A nanobody against a putative Ig domain-containing protein

The starting design is a nanobody (VHH) that sits across the strands and neighboring loops of its target, a putative Ig domain-containing protein from Pseudomonadaceae. Every structure and outcome here is a computer prediction, with binding judged by a model's rating of the interface rather than measured.

Target: MPTELPIAKVGTPYSVRFDVVDASTSISKLLVASAHPLPEGLALSHETRKKHGLIQGTPTKTGSYDVLVYGNTFGTQCAGQDVERLYKLEVMQ

Starting design: EVQLVESGGGLVQTGDSLRLSCAASGSFSDFYSFAWFRQAPGKQRELVARVIVDDGTDYADFAKVRFTISRDTAKQTVYLQMSSLRPEDTAVYYCAVRKGNDRYWGQGTQVTVSS

Computed backbone of the complex, before any changes:
Amino acid sequence: MPTELPIAKVGTPYSVRFDVVDASTSISKLLVASAHPLPEGLALSHETRKKHGLIQGTPTKTGSYDVLVYGNTFGTQCAGQDVERLYKLEVMQ
Amino acid sequence: EVQLVESGGGLVQTGDSLRLSCAASGSFSDFYSFAWFRQAPGKQRELVARVIVDDGTDYADFAKVRFTISRDTAKQTVYLQMSSLRPEDTAVYYCAVRKGNDRYWGQGTQVTVSS
Repeated sequence: MPTELPIAKVGTPYSVRFDVVDASTSISKLLVASAHPLPEGLALSHETRKKHGLIQGTPTKTGSYDVLVYGNTFGTQCAGQDVERLYKLEVMQ
Repeated sequence: EVQLVESGGGLVQTGDSLRLSCAASGSFSDFYSFAWFRQAPGKQRELVARVIVDDGTDYADFAKVRFTISRDTAKQTVYLQMSSLRPEDTAVYYCAVRKGNDRYWGQGTQVTVSS
């Protein structure tokens, strides 16, 4: 089941911080998969060595979006350091 | 139910090549990531390679040169091509996929590399 993000509205500034719940260490890299993108007008950011990501912007289109966020945590490149999370984001009028 | 069946493991010698296969039940269109992991005795399971559909492929440092993950969508099969095998590659290799936020695992296939 996708993790639900707060509902957004077209034309309304949106700012949501989320924790990467599977990460045992801080985030090295965090990206949005091109096949499951954020709604137009929103972008993902993160600070290296922090445990949270940030989705910000003002969305321009309504819709239901399955947003795939993936990346890595710091550490050796060993098991348990991959990050993959599917989010559900609704953008309403 | 997602079921994954790995095959292609076995006993090989140092320097050999080996191709692992993973057949998935269900449709590949339901999965957004495909991965191979391995677990040696007494160690934690570790990522070998990961494909994010339509985006990219990540490899562990030990695998970047010697191993290649690939998919055949028509056959619903994920592959791991391993070359220049070393005794430290000895492990049980697991195929994994994600549907939603759930990860599904195969039962694993043993790879043993003798000196």

Numbering is sequential along each chain, not an antibody scheme. The binder's S33, R50, R98 and R103 gather around the target's acidic E84. Nearby, binder Y32 rests on target L68 and L86, and binder I52 on target Y70. Each round makes changes to the parent, the best binder so far.

Round 1. Problem: S33 hydrogen-bonds to target E84, N101 to the backbone of target M1 and L86, and R103 forms salt bridges with target D82 and E84. Y59 has no steady contact. What do S33H, Y59H, N101I and R103G do? Solution: The variant is predicted to bind far more weakly, and has no reliable pose. Isoleucine cannot make side-chain hydrogen bonds and glycine has no charge, so lost polar contacts are a likely cause.

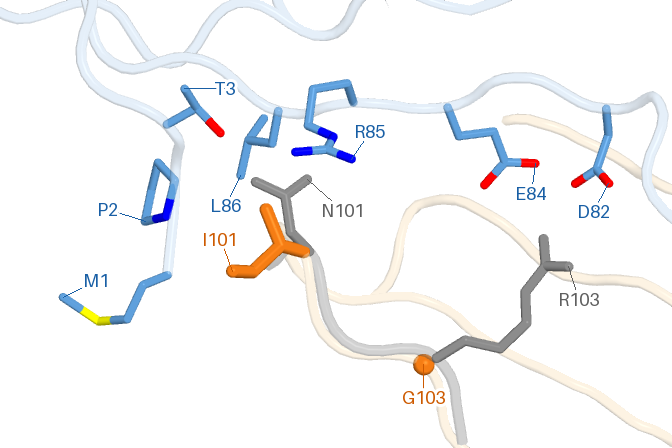
N101I and R103G overlaid on the parent's pose near target M1, D82, E84 and L86, with old side chains gray, new ones orange and target residues blue. The close-ups each come from a single predicted structure, whose polar contacts are dashed; the text counts only contacts that most of the models share.

Round 2. Problem: Y32 lies against target L68 and L86, D54's backbone bonds to target S34, and S33 and R103 meet target E84. How do Y32N, S33D, D54Y and R103F fare? Solution: They are computed to be strongly unfavorable. The new contacts are uncertain, but adding an acid while removing a positive charge probably suits target E84 poorly.

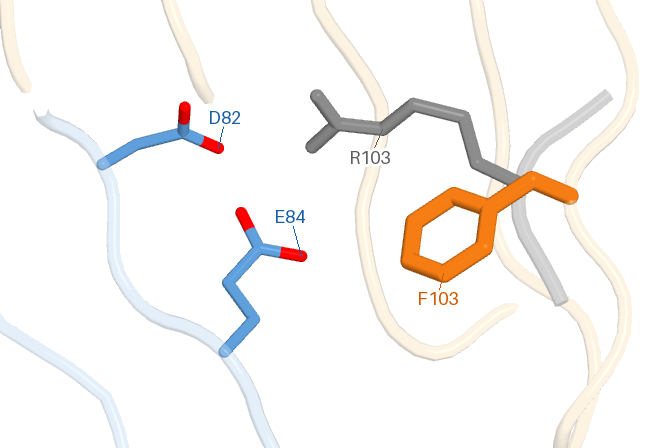
R103F overlaid on the parent's pose beside target D82 and E84.

Round 3. Problem: Y32 covers the target leucines, S33 bonds to target E84, V53 grazes target A35, and D54 meets target S34. What follows from Y32R, S33R, V53L and D54N? Solution: This design is inferior by the score and cannot be placed confidently. Arginine complements an acid in charge, but may be too long for the space serine occupies.

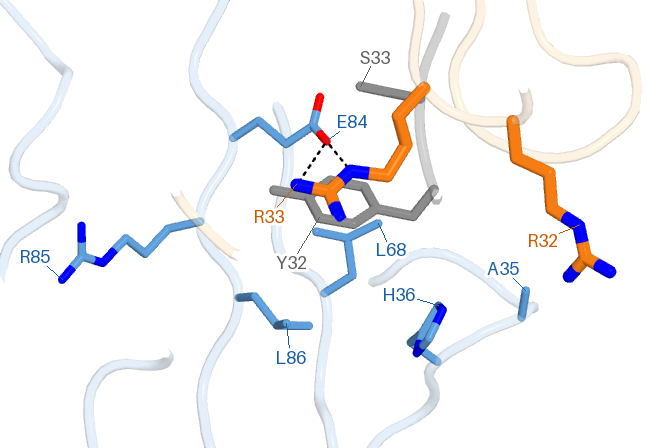
S33R and Y32R near target L68, E84 and L86.

Round 4. Problem: R98 and R103 pair with target E84, while Y32 and N101 touch target L86. What happens with Y32R, R98L, N101G and R103T? Solution: Predicted binding is much weaker. No dependable pose emerges, plausibly because CDR3, the third binding loop, gives up so much of its polar grip at once.

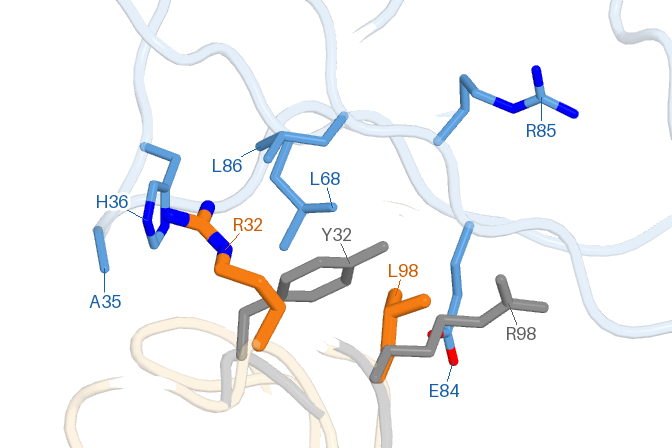
Y32R and R98L overlaid on the parent's pose near target L68, E84 and L86.

Round 5. Problem: R50 engages target E84 and the V83 backbone, I52 touches target Y70 and E84, and D55 bonds to target S34 and Y70. Y59 has no regular partner. What comes of R50K, I52L, D55S and Y59K? Solution: The set is computed to be unfavorable, with its placement unresolved. Lysine keeps arginine's charge but lacks its broad hydrogen-bonding head, which may be part of the cost.

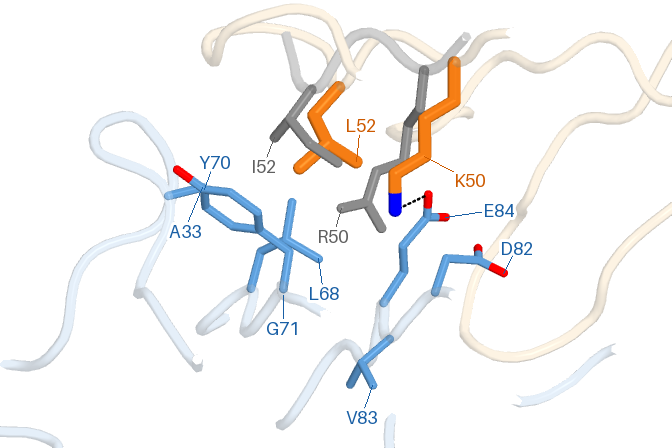
R50K and I52L near target Y70, V83 and E84.

Round 6. Problem: S33, R50 and R103 surround target E84, and D55 sits against target A33, S34 and Y70. Where do S33K, R50L, D55W and R103I lead? Solution: The result is far inferior by the score. Its geometry is uncertain, but hydrocarbon side chains in place of arginines could leave the target's acids poorly partnered, even with a lysine added.

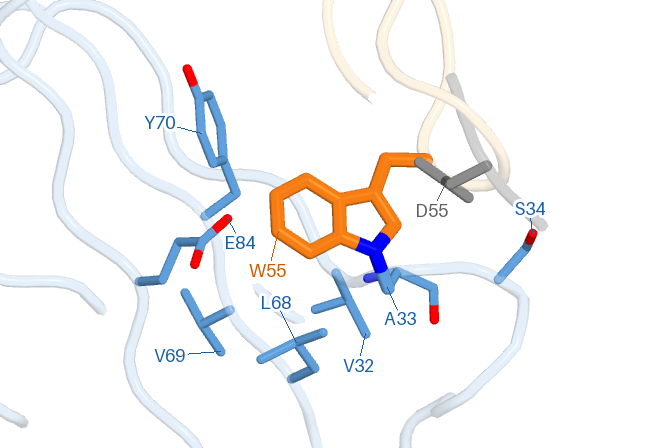
D55W near target A33, S34 and Y70.

Round 7. Problem: Y32 rests on target L68 and L86, I52 on target Y70 and E84, and G56 makes no lasting contact. What do Y32T, I52L and G56H bring? Solution: The variant is predicted to bind more tightly and becomes the parent. T32 keeps the leucine contacts and adds a hydrogen bond to target E84, while L52 and H56 lie against target Y70. Elsewhere, D54 gains contact with target A33 and the S34 backbone, and R98 pairs with target D82. R50 loses its packing and salt bridge with target E84, and D55 leaves target A33. Threonine's mix of methyl and hydroxyl and histidine's ring may suit these surfaces, though no change is tested alone.

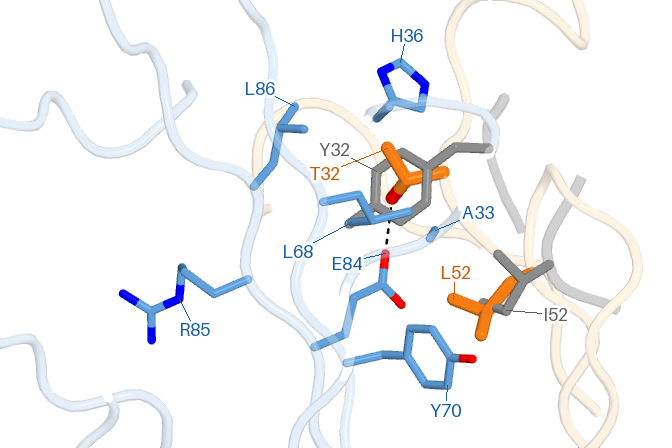
Y32T and I52L near target L68, Y70, E84 and L86.

Round 8. Problem: S33 bonds to target E84, D54 meets target A33 and S34, R98 bridges target D82 and E84, and D102 brushes target M1. How do S33G, D54R, R98K and D102N compare? Solution: They are computed to be very unfavorable, leaving no trustworthy pose. Losing serine's hydroxyl and reversing the charge at 54 could each disrupt hydrogen bonding.

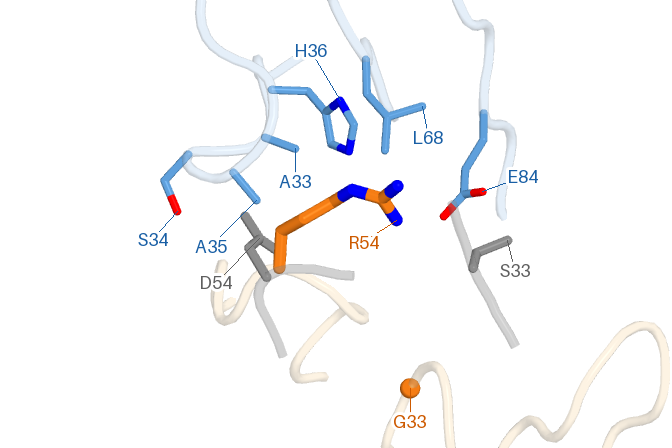
D54R and S33G near target A33, S34 and E84.

Round 9. Problem: T32 touches target L68, L86 and E84, L52 leans on target Y70, and N101 holds the target backbone at M1 and L86. What about T32D, L52R and N101Y? Solution: This variant is predicted to bind much more weakly. Its contacts cannot be assigned, but D32 may repel target E84, and tyrosine is unlikely to reproduce asparagine's compact backbone bonding.

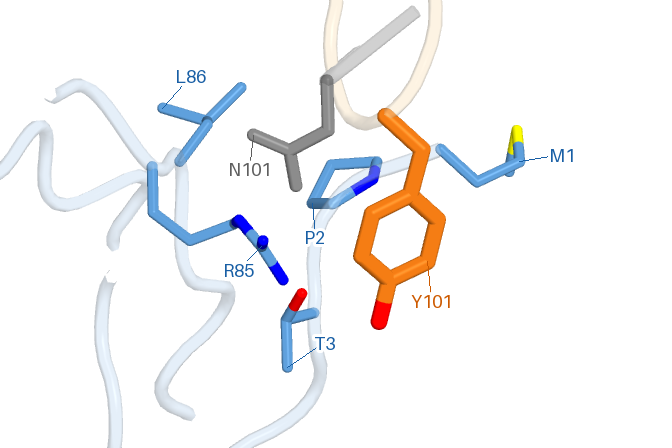
N101Y overlaid on the parent's pose near target M1, R85 and L86.

Round 10. Problem: T32 and S33 bond to target E84, while R50 now touches target D82 and bonds to the target backbone at G71 and V83. What is the effect of T32I, S33N and R50M? Solution: By the score, the design is greatly inferior, and its pose is unsettled. A likely reason is the removal of the hydroxyls facing target E84 together with arginine's hydrogen-bond donors.

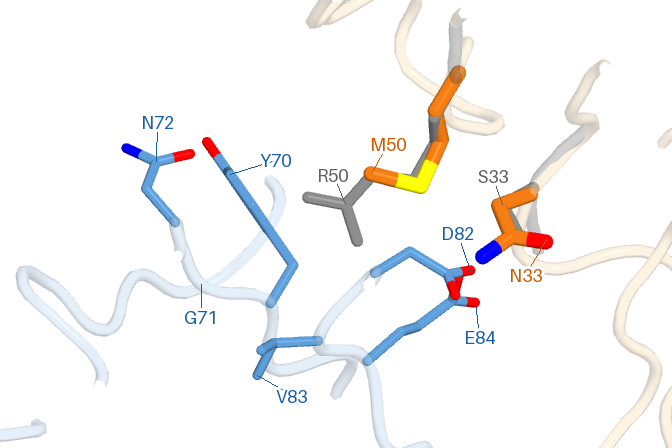
R50M and S33N overlaid on the parent's pose near target G71, D82, V83 and E84.

Round 11. Problem: R50 reaches the target backbone at G71 and V83, N101 does so at M1 and L86, and H56 touches target Y70. How do R50T, H56V and N101L turn out? Solution: Far weaker binding is predicted, without a clear pose. Threonine is probably too short to stand in for arginine, and leucine resembles asparagine in size but lacks its amide.

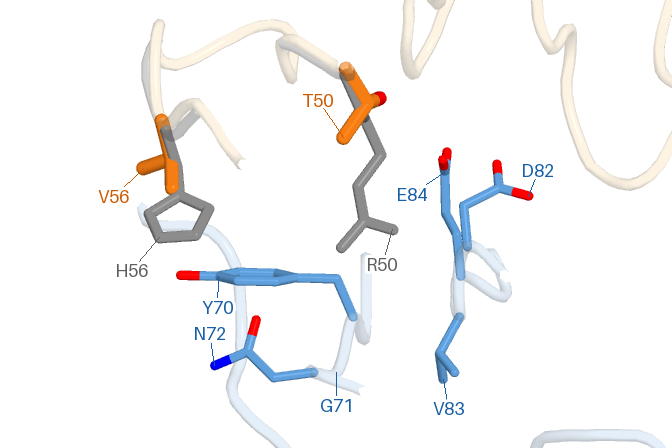
R50T and H56V overlaid on the parent's pose near target Y70, G71 and V83.

Round 12. Problem: T32 meets the target leucines and E84, L52 contacts target Y70, and D102 only skims target M1. What results from T32V, L52W and D102P? Solution: The combination is computed to be highly unfavorable. With no reliable structure, the cause stays open: valine lacks the hydroxyl, tryptophan may crowd target Y70, and proline may distort CDR3.

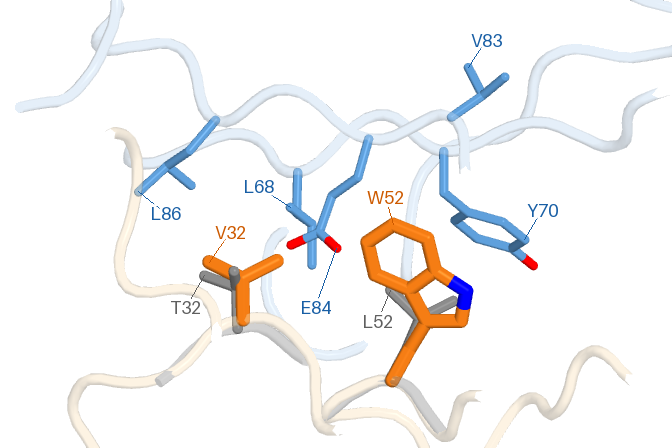
L52W and T32V overlaid on the parent's pose near target L68, Y70 and E84.

Round 13. Problem: S33 bonds to target E84, G100 pairs backbone to backbone with target M1, and N101 holds target M1 and L86. How does the design respond to S33H, G100W and N101E? Solution: It is far inferior by the score and finds no convincing placement. Glutamate's side chain cannot donate hydrogen bonds as asparagine's does, and the new rings may be hard to accommodate.

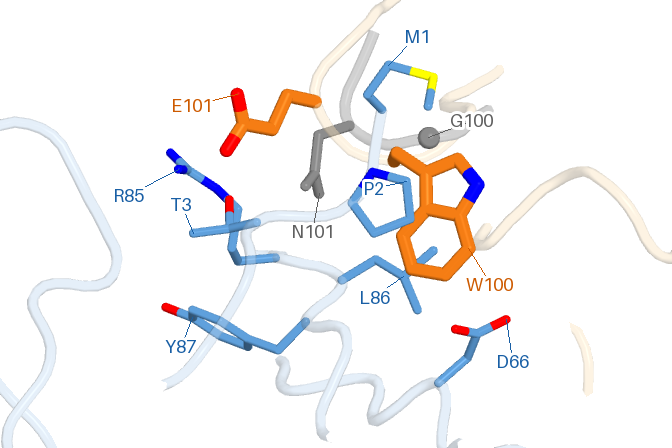
N101E and G100W overlaid on the parent's pose near target M1, R85 and L86.

Round 14. Problem: T32 contacts target L68, L86 and E84, L52 target Y70, and G100 the backbone of target M1. What do T32G, L52Y and G100A yield? Solution: Binding is predicted to be much weaker, and the pose is doubtful. Glycine removes the side chain at 32 altogether, while tyrosine at 52 may be too bulky.

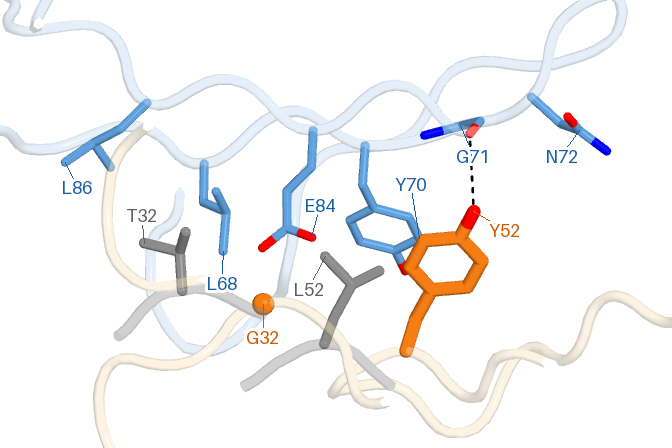
L52Y and T32G near target L68, Y70, E84 and L86.

Round 15. Problem: F34 has no steady contact, V53 grazes target A35, H36 and L68, R98 pairs with target D82 and E84, and G100 bonds to target M1. What happens with F34M, V53I, R98N and G100Q? Solution: The variant is superior by the score and becomes the parent. N98 gives up the salt bridges but rests against target E84 and hydrogen-bonds to it. Q100 keeps the backbone bond, M34 and I53 behave like their predecessors, and R50 gains contact with target Y70. A neutral amide may suffice beside an acid already so well partnered, but the contacts do not clearly explain the gain or single out a change.

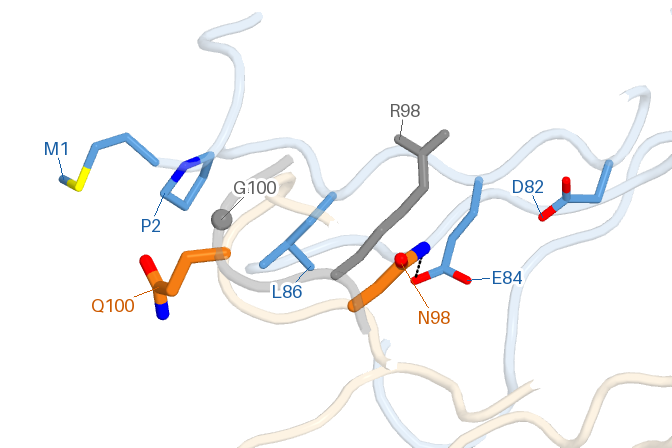
R98N and G100Q near target M1, D82 and E84.

Round 16. Problem: S33 bonds to target E84, L52 touches target Y70, and N101 nestles against target M1, R85 and L86 with its backbone hydrogen bonds intact. How do S33T, L52V and N101R fare? Solution: They are computed to be strongly unfavorable, so the parent stays. No firm pose is available, but arginine may overshoot asparagine's site, and valine may fall short of target Y70.

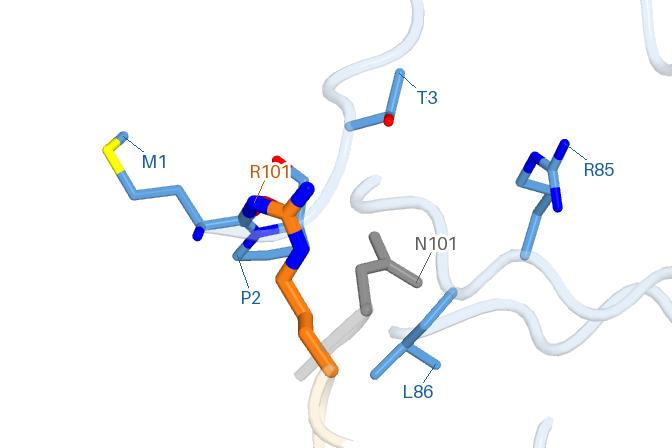
N101R near target M1, R85 and L86.

The best design overall comes from round 15 and carries Y32T, F34M, I52L, V53I, G56H, R98N and G100Q. It is predicted to bind far more tightly than the start, with moderate confidence in its modelled interface.

Final design: EVQLVESGGGLVQTGDSLRLSCAASGSFSDFTSMAWFRQAPGKQRELVARVLIDDHTDYADFAKVRFTISRDTAKQTVYLQMSSLRPEDTAVYYCAVNKQNDRYWGQGTQVTVSS

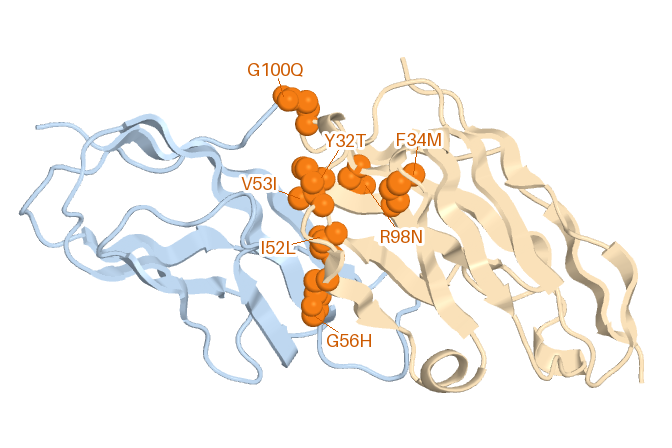
The whole final complex, with the target pale blue, the binder pale orange and side chains that differ from the start as orange spheres.

What, then, does this target want? The predictions favor compact hydrogen-bonding side chains around target E84, supplied by binder T32, S33 and N98, with T32 also touching target L68. Against target Y70 they favor moderate bulk, as in binder L52 and H56. Charge is matched where binder R50 and R103 pair with target D82, and binder D58 with target K29.

The predictions also favor partners for the target's exposed backbone. Binder R50 reaches target G71 and V83, binder D54 reaches target S34, and the amide of binder N101 reaches target M1 and L86. Binder position 100 bonds through its own backbone, as either glycine or glutamine.

They disfavor combinations that replace binder S33, R50, N101 or R103, remove the hydroxyl at 32, or put an aromatic or charged residue at 52. Because the changes always come in groups, these are patterns across designs, and the cost of any single change remains an inference.